The starting design is an 87-residue minibinder that lays its second helix across strands and loops of its target, an integron-associated effector binding protein domain-containing protein from Neisseriaceae.

Target sequence: MEFATLPIFRVMGISQTVVRTDAITTAQQLQQQWLASPPHMAGFSQTLYCVYQYPDENKVKITLGKLVANDATLPENLSDAWIAPQNYAVFTMTSNAPETWLHIQQQPELNRRFHADFETYPHYGAAKIYVGLVGDVRIIEE

Starting binder: MRFYSKFFKSLLKELKKNPSSKRYAEMKFYAKEMEKGVKEEDLTDGERKELKRLLRRIKRAAKKKDAKKVIKLVEAYLKAVKKIKAR

This is the structural model for those sequences.
């Protein structure tokens, strides 16, 4: 696994809040919804981001969409997710997201923050999962 | 449109105002994402190669926290985009 520290960023797309045990199934349903009827929106690229945010111990908000500029207009029918600066453990998907998440959950030394995690599905290259970690991000906050 | 010239100008303005670790991290992150977008655009091979080259150099300069080089390269990128839009 690799590590990254990323600044604040914004994903705009379709969203649903569910209990955490339904997270993976819900993410798959949103991906099928997107493939069947992709929203008309511009992003920096066609890379899809699937963002998991944890409002409390029991729930997860899942947003599937594209990376957008901070000042992009939010259409009435879409949602956004703002992800704070974080350190991440980065995992390359070799099979699929559920299997990769199972592997991640078996990593005993990951100090997961449970603020936000996300998956990337680029047009070119490997899909990845970014797992948010506790830790100091002062090098990008100044 | 997908080149995000307005947004990139805003990042450059903030970097010029206060060259900080935050501004370099932003520049590196968004240059990387813009490079993905350039690969997807309907550009000539020469246009695509030039924009990708500039974005890769911006990423490297931001990693090294070289403000003068980042500024020069972002200005070159914006000029190249303006030329492409004008054709």
């Amino acid at each position: 696994m690799e590590f990254a520290t990323l600044p604040i960023f914004r994903v705009m797309g379709i969203s649903q809040t569910v209990v955490r045990t339904d997270a993976i199934t819900t993410a798959q349903q949103l991906q099928q919804q997107w493939l069947a009827s992709p929203p008309h929106m511009a992003g920096f690229s066609q890379t899809l981001y699937c963002v998991y945010q944890y409002p409390d111990e029991n729930k997860v908000k899942i947003t599937l969409g594209k990376l957008v500029a901070n000042d992009a207009t939010l259409p009435e029918n879409l949602s956004d997710a703002w992800i704070a600066p974080q350190n991440y453990a980065v995992f390359t998907m070799t099979s699929n997201a559920p299997e990769t998440w199972l592997h991640i959950q078996q990593q005993p030394e990951l100090n997961r923050r449970f603020h936000a995690d996300f998956e990337t599905y680029p047009h070119y290259g490997a899909a990845k999962i970014y797992v948010g970690l506790v830790g100091d991000v002062r090098i990008i906050e100044e | 449109m997908r080149f995000y010239s307005k947004f990139f100008k805003s990042l450059l303005k903030e970097l010029k105002k206060n060259p900080s670790s935050k501004r370099y991290a932003e520049m590196k992150f968004y240059a990387k994402e813009m490079e993905k977008g350039v690969k997807e655009e309907d550009l000539t091979d020469g246009e695509r190669k030039e924009l990708k080259r500039l974005l890769r150099r911006i990423k490297r300069a931001a990693k090294k926290k070289d403000a003068k080089k980042v500024i020069k390269l972002v200005e070159a990128y914006l000029k190249a985009v303006k030329k492409i839009k004008a054709r």

At the centre, binder F29 rests on target L6, P7, F9 and L67, while binder Y4, F7, Y30 and M34 gather around target F44. The helix begins beside target I139 and I140 and ends near Q46 and Y124.

The structures, and every verdict on binding, come from computation rather than measurement. Each step mutates the current lead, the best design so far, and only an improvement replaces it.

## Step 1: G37H

Binder G37, in helix 2, grazes target F44 and S45. If built, would G37H outbind the starting design? Probably not; it is predicted to fall short. The histidine meets both residues and hydrogen-bonds to the F44 backbone, so the contacts leave the loss unexplained.

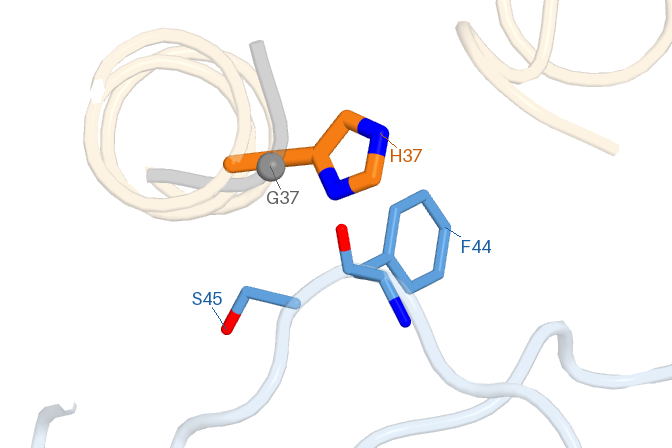
G37H beside target F44 and S45, with the old side chain gray, the new one orange and target residues blue. Each close-up shows one of several predicted models, with close polar atoms joined by dashes; some don't hold up in repeat predictions, and the text doesn't count them.

## Step 2: F7Y

Binder F7, in helix 1, lies against target F44, A69 and N70. Does F7Y retain less affinity? No, about the same is predicted. Tyrosine keeps the F44 and A69 contacts and hydrogen-bonds to N70, a bond that may merely replace one with water.

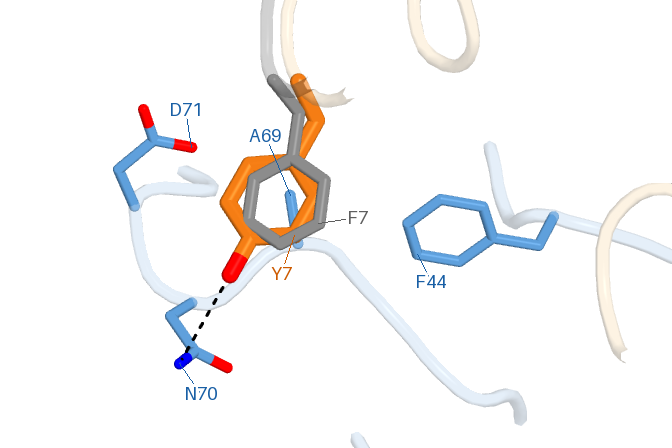
F7Y with target F44, A69, N70 and D71.

## Step 3: K32R

Binder K32, in helix 2, has no lasting contact with the target. Suppose we introduce K32R: what happens to binding? Little change is expected. Arginine only brushes target Y130, probably too lightly to matter.

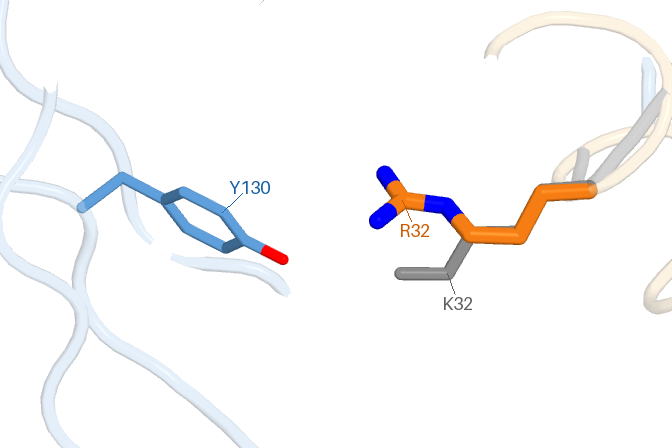
K32R near target Y130.

## Step 4: F7Y/S20T

F7Y returns at the site facing target F44, A69 and N70, joined by a mutation of binder S20, a loop residue skimming target E142. Would F7Y/S20T beat the current lead? Probably not; they are computed to be even. Tyrosine still covers F44 and A69, and threonine stays peripheral, as fits two conservative swaps.

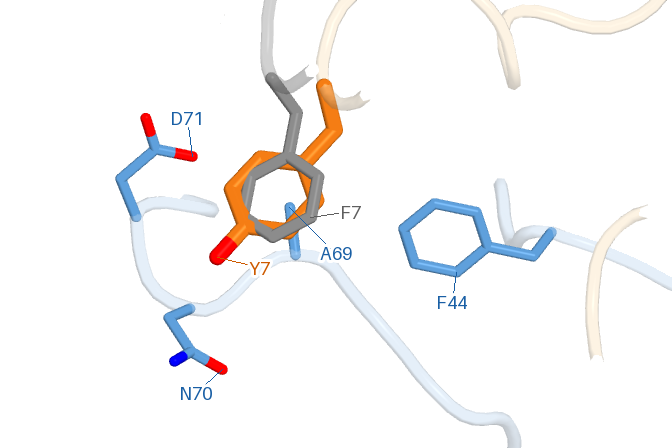
F7Y among target F44, A69, N70 and D71.

## Step 5: Y4G

Binder Y4, in a loop, touches target G43, F44 and A69 and hydrogen-bonds to the G43 backbone. Does Y4G retain less affinity? No, it is predicted to hold more, and it becomes the current lead. Glycine hardly reaches F44, but binder M1 now settles on target G43, F44 and V68. Removing the ring may give the chain's beginning the room and flexibility to fit better.

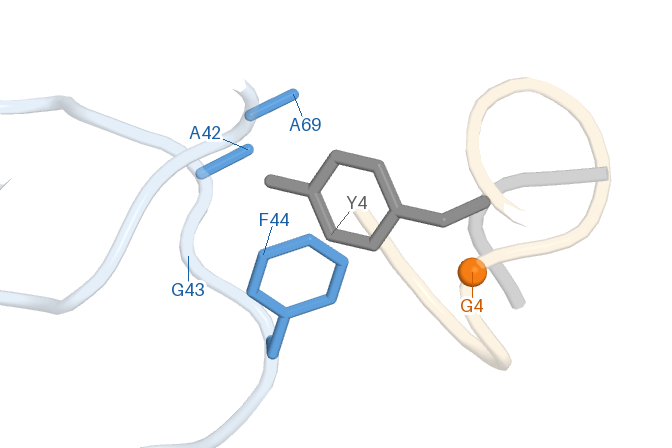
Y4G with target A42, G43, F44 and A69.

## Step 6: M34Q/E40K

In helix 2, binder M34 leans on target F44, while binder E40 meets target S45, Q46 and H123 and hydrogen-bonds to the Q46 backbone. What would M34Q/E40K do to binding? It is predicted to weaken sharply, and the binder can no longer be placed reliably. A polar amide beside F44 or the reversed charge could be responsible; this step cannot separate them.

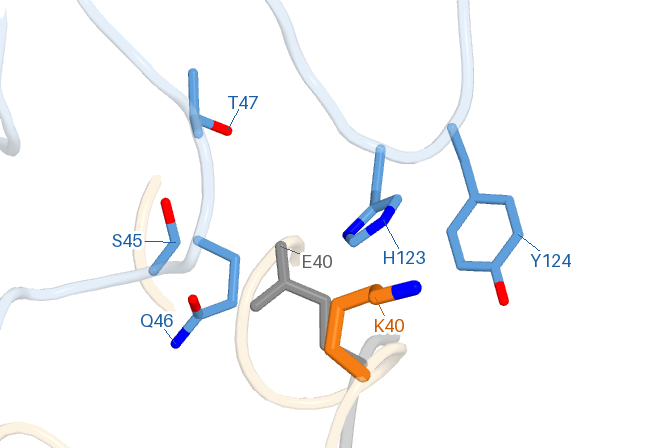
E40K with target S45, Q46, T47, H123 and Y124.

## Step 7: K49R

Binder K49, in helix 3, does not engage the target. Would K49R outbind the current lead? Probably not; the prediction is a tie. Arginine keeps the charge and likewise finds no partner on the target.

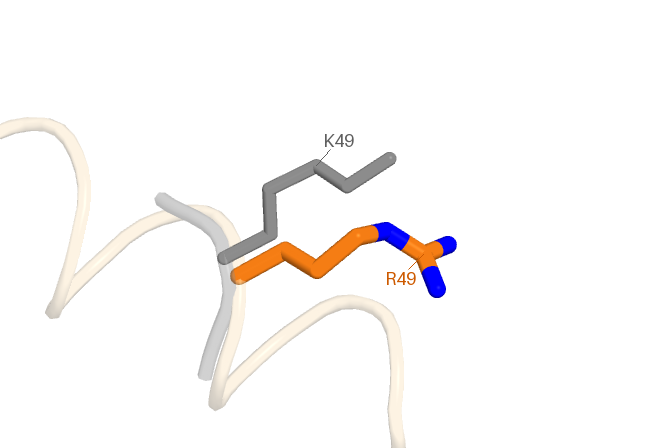
K49R, with no target residue near enough to draw.

## Step 8: E26S

Binder E26, in helix 2, just reaches target P7. Does E26S give up affinity? No, predicted affinity holds level. The serine's backbone hydrogen-bonds to target E141, but binder S21 leaves target I139, among other shifts, so gains and losses may cancel.

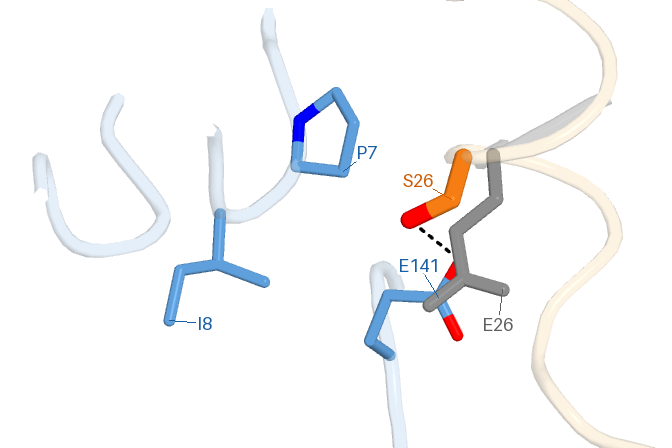
E26S with target P7, I8 and E141.

## Step 9: E26F

Suppose E26F instead replaces that glutamate at the edge of target P7. How would binding respond? It is expected to weaken. The ring rests on P7, but binder M1 loses target F44, V68 and A69. Accommodating a bulky ring here may disturb packing elsewhere.

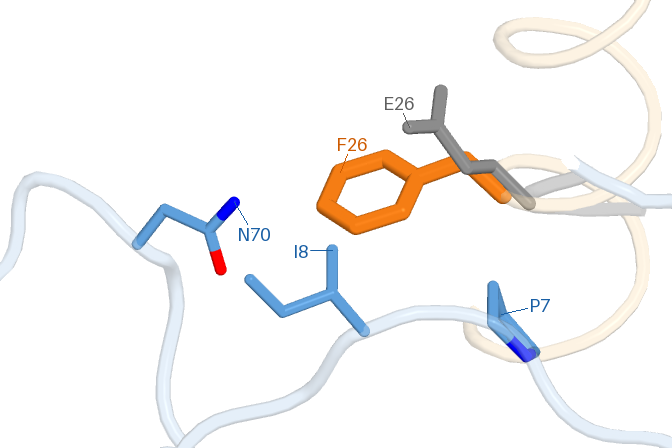
E26F with target P7, I8 and N70.

## Step 10: F7I/E40D

Binder F7 covers target F44 and A69, and binder E40 spans target S45, Q46 and H123. Would F7I/E40D beat the current lead? No, it is predicted to fall far short. Isoleucine keeps both partners, while the shorter aspartate holds Q46, hydrogen bond included, but misses S45 and H123. Binder M1 also loses contacts. Reduced reach, the missing ring, or both may be to blame.

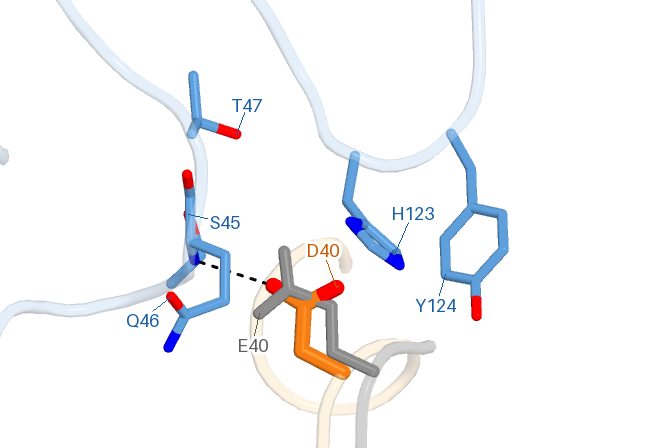
E40D with target S45, Q46, T47, H123 and Y124.

## Step 11: E26Q/K36Y

Along helix 2, binder E26 skims target P7, and binder K36 brushes target S45, T47 and Y49. Does E26Q/K36Y retain less affinity? No, about the same is computed. Glutamine settles on P7 and tyrosine on target P122, but binder M1 slips from target G43 and V68, perhaps offsetting them.

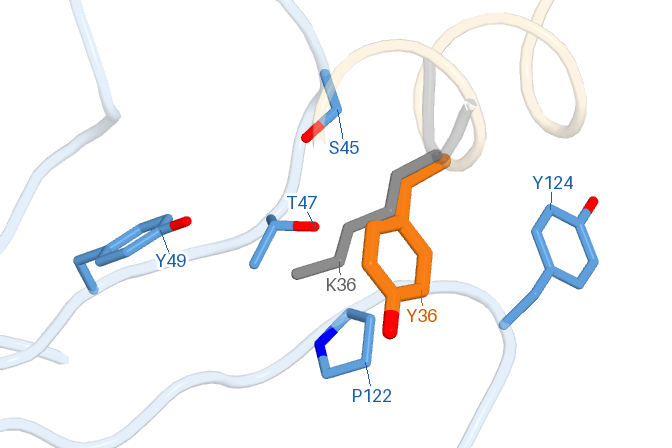
K36Y with target S45, T47, Y49, P122 and Y124.

## Step 12: S20T

Binder S20 makes only glancing contact with target E142. What happens with S20T alone? Predicted binding hardly changes. Threonine forms no lasting contact, suggesting that this loop position contributes little.

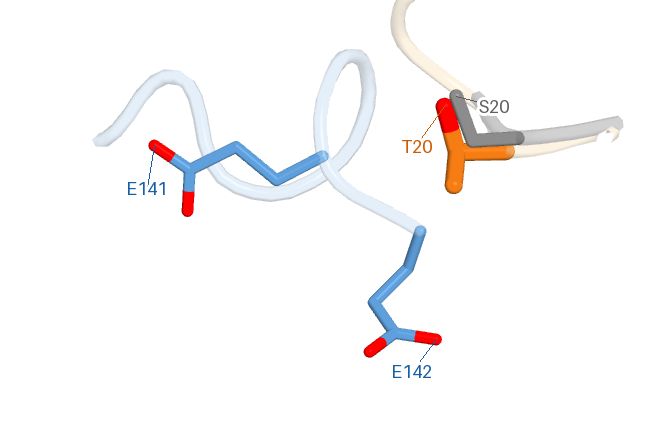
S20T near target E141 and E142.

## Step 13: K39W/E40L

Late in helix 2, binder K39 lies against target Y124, and binder E40 holds target S45, Q46 and H123. Would K39W/E40L outbind the current lead? Probably not; weaker binding is predicted. Tryptophan keeps Y124, but leucine loses the glutamate's contacts. Its side chain cannot hydrogen-bond, a plausible cause, though tryptophan may share the cost.

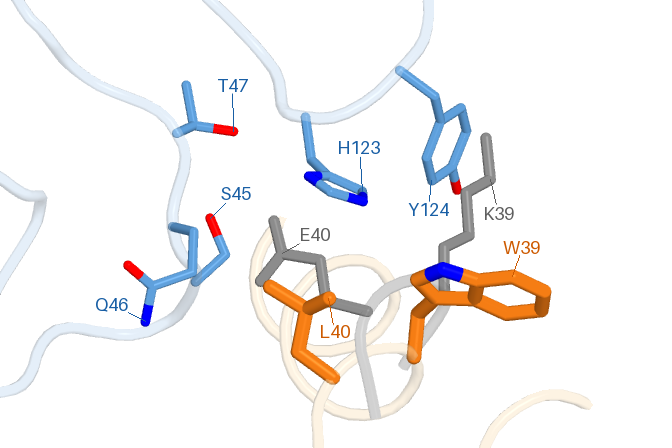
K39W/E40L with target S45, Q46, T47, H123 and Y124.

## Step 14: F7Y/K22M

Binder F7 touches target F44 and A69. Binder K22, early in helix 2, rests on target I140, their backbones hydrogen-bonded. Does F7Y/K22M lose affinity? No, it is modelled as roughly equal. Tyrosine keeps both partners, methionine lets go of I140, and the binder shifts. New hydrogen bonds, from binder S10 to target D71 and binder Y30 to the backbone of target R10, may compensate.

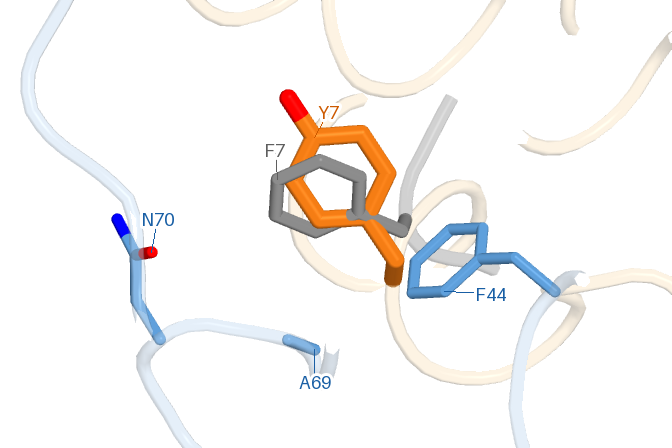
F7Y with target F44, A69 and N70.

## Step 15: G4V/K39I

Binder G4 grazes target F44, and binder K39 leans on target Y124. Suppose we introduce G4V/K39I: what follows? Binding is predicted to weaken. Isoleucine keeps Y124 and valine meets F44, but binder M1 loses target G43, F44 and V68. This fits the idea that a side chain at position 4 displaces M1, although K39I may also contribute.

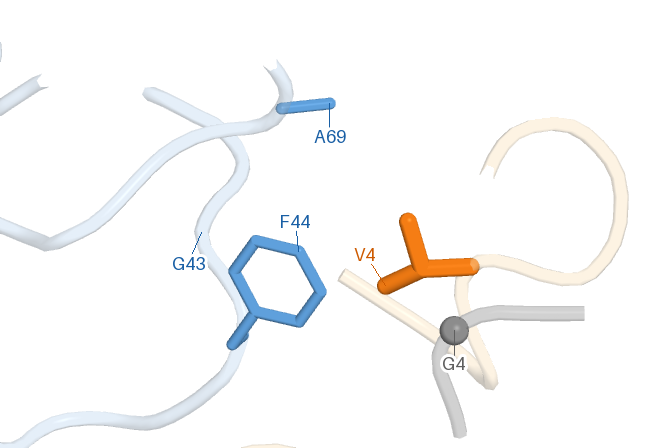
G4V with target G43, F44 and A69.

## Step 16: F29Q

Binder F29, midway along helix 2, nestles among target L6, P7, F9 and L67. Would F29Q beat the current lead? No, its predicted binding is far weaker, and no dependable bound arrangement emerges. A polar amide is probably a poor substitute for a broad ring on this hydrophobic patch.

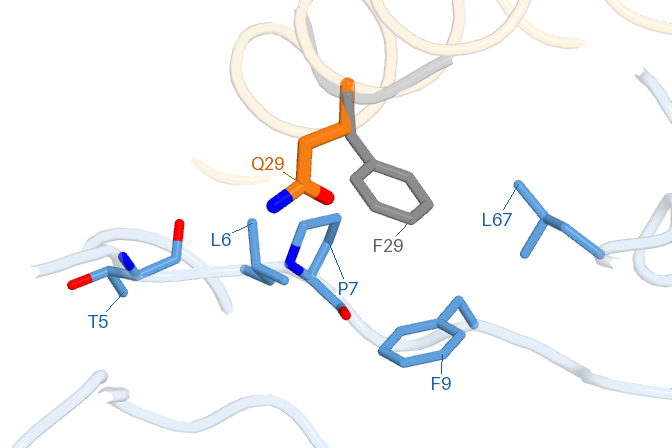
F29Q laid onto the earlier design's pose, with target T5, L6, P7, F9 and L67.

## Step 17: K32R/E40V

In the current lead, binder K32 brushes target Y130, and binder E40 engages target S45, Q46 and H123. Does K32R/E40V retain less affinity? Yes, less is predicted. Arginine skims target L6 and Y130; valine touches target H123 and Y124 but forfeits the Q46 hydrogen bond. Since K32R alone was neutral in the starting design, valine is the likelier cause.

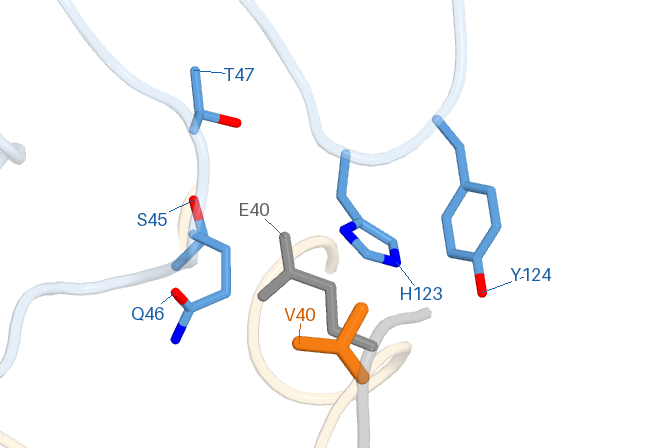
E40V with target S45, Q46, T47, H123 and Y124.

## Step 18: E33Q

Binder E33, in helix 2, hydrogen-bonds to target Y49 and lies against L67. What would E33Q do to binding? Little change is predicted. Glutamine preserves both interactions, suggesting that the charge is dispensable.

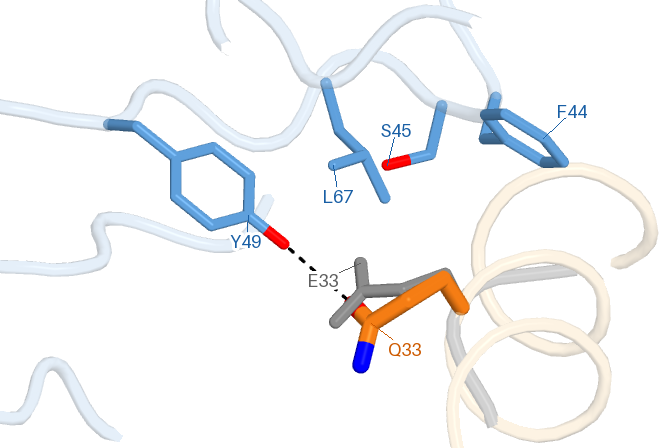
E33Q with target F44, S45, Y49 and L67.

## Step 19: M34L/V38A

In helix 2, binder M34 touches target F44, while binder V38 has no regular target partner. Would M34L/V38A outbind the current lead? Most likely, yes: it is predicted to bind better and takes over. Leucine stays on F44, alanine remains off the target, and binder E33 gains packing against target F44 and Y49 and a hydrogen bond to S45. Leucine is less flexible than methionine, and alanine suits helices better than valine, so either could help seat the helix.

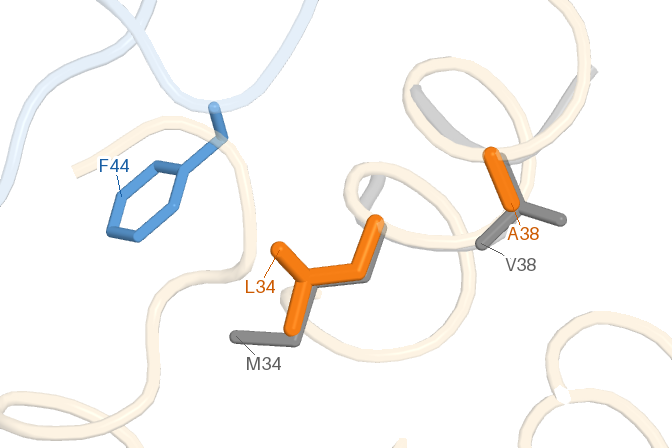
M34L/V38A with target F44.

## The resulting design

The best design overall carries Y4G/M34L/V38A and is predicted to bind better than the start, with a confidently modelled interface.

Final binder: MRFGSKFFKSLLKELKKNPSSKRYAEMKFYAKELEKGAKEEDLTDGERKELKRLLRRIKRAAKKKDAKKVIKLVEAYLKAVKKIKAR

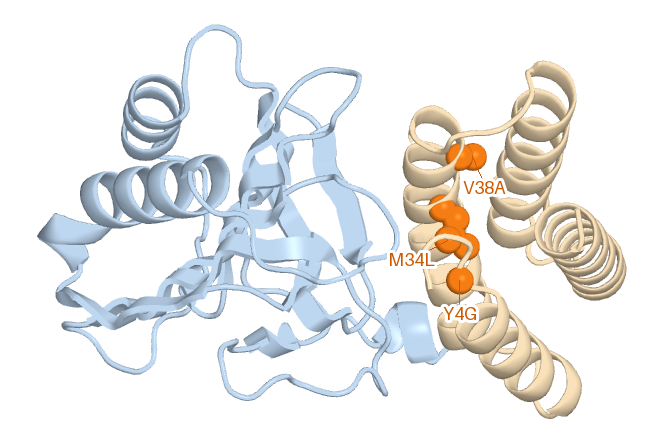
The whole final complex, target pale blue and binder pale orange, with side chains that differ from the start as orange spheres.

The predictions favor hydrophobic cover for two neighbouring patches. Target L6, P7, F9 and L67 take the ring of binder F29. Target F44 takes phenylalanine or tyrosine at binder position 7, a nonpolar residue such as leucine at 34, and binder Y30, which was never varied. Glycine is preferred at binder position 4, and alanine at 38 is supported only together with L34.

Around that core, the predictions favor glutamate or glutamine at binder position 33 to hydrogen-bond with target Y49, and glutamate at 40 to reach the backbone of target Q46, with binder K39 kept beside target Y124. Every variant altering 39 or 40 fares worse, though each carries a second mutation. Binder positions 20, 32 and 49 tolerate conservative swaps. The changes to avoid are polar residues on the hydrophobic patches and rings at binder positions 4, 26 and 37, where closer local contact comes with weaker predicted binding.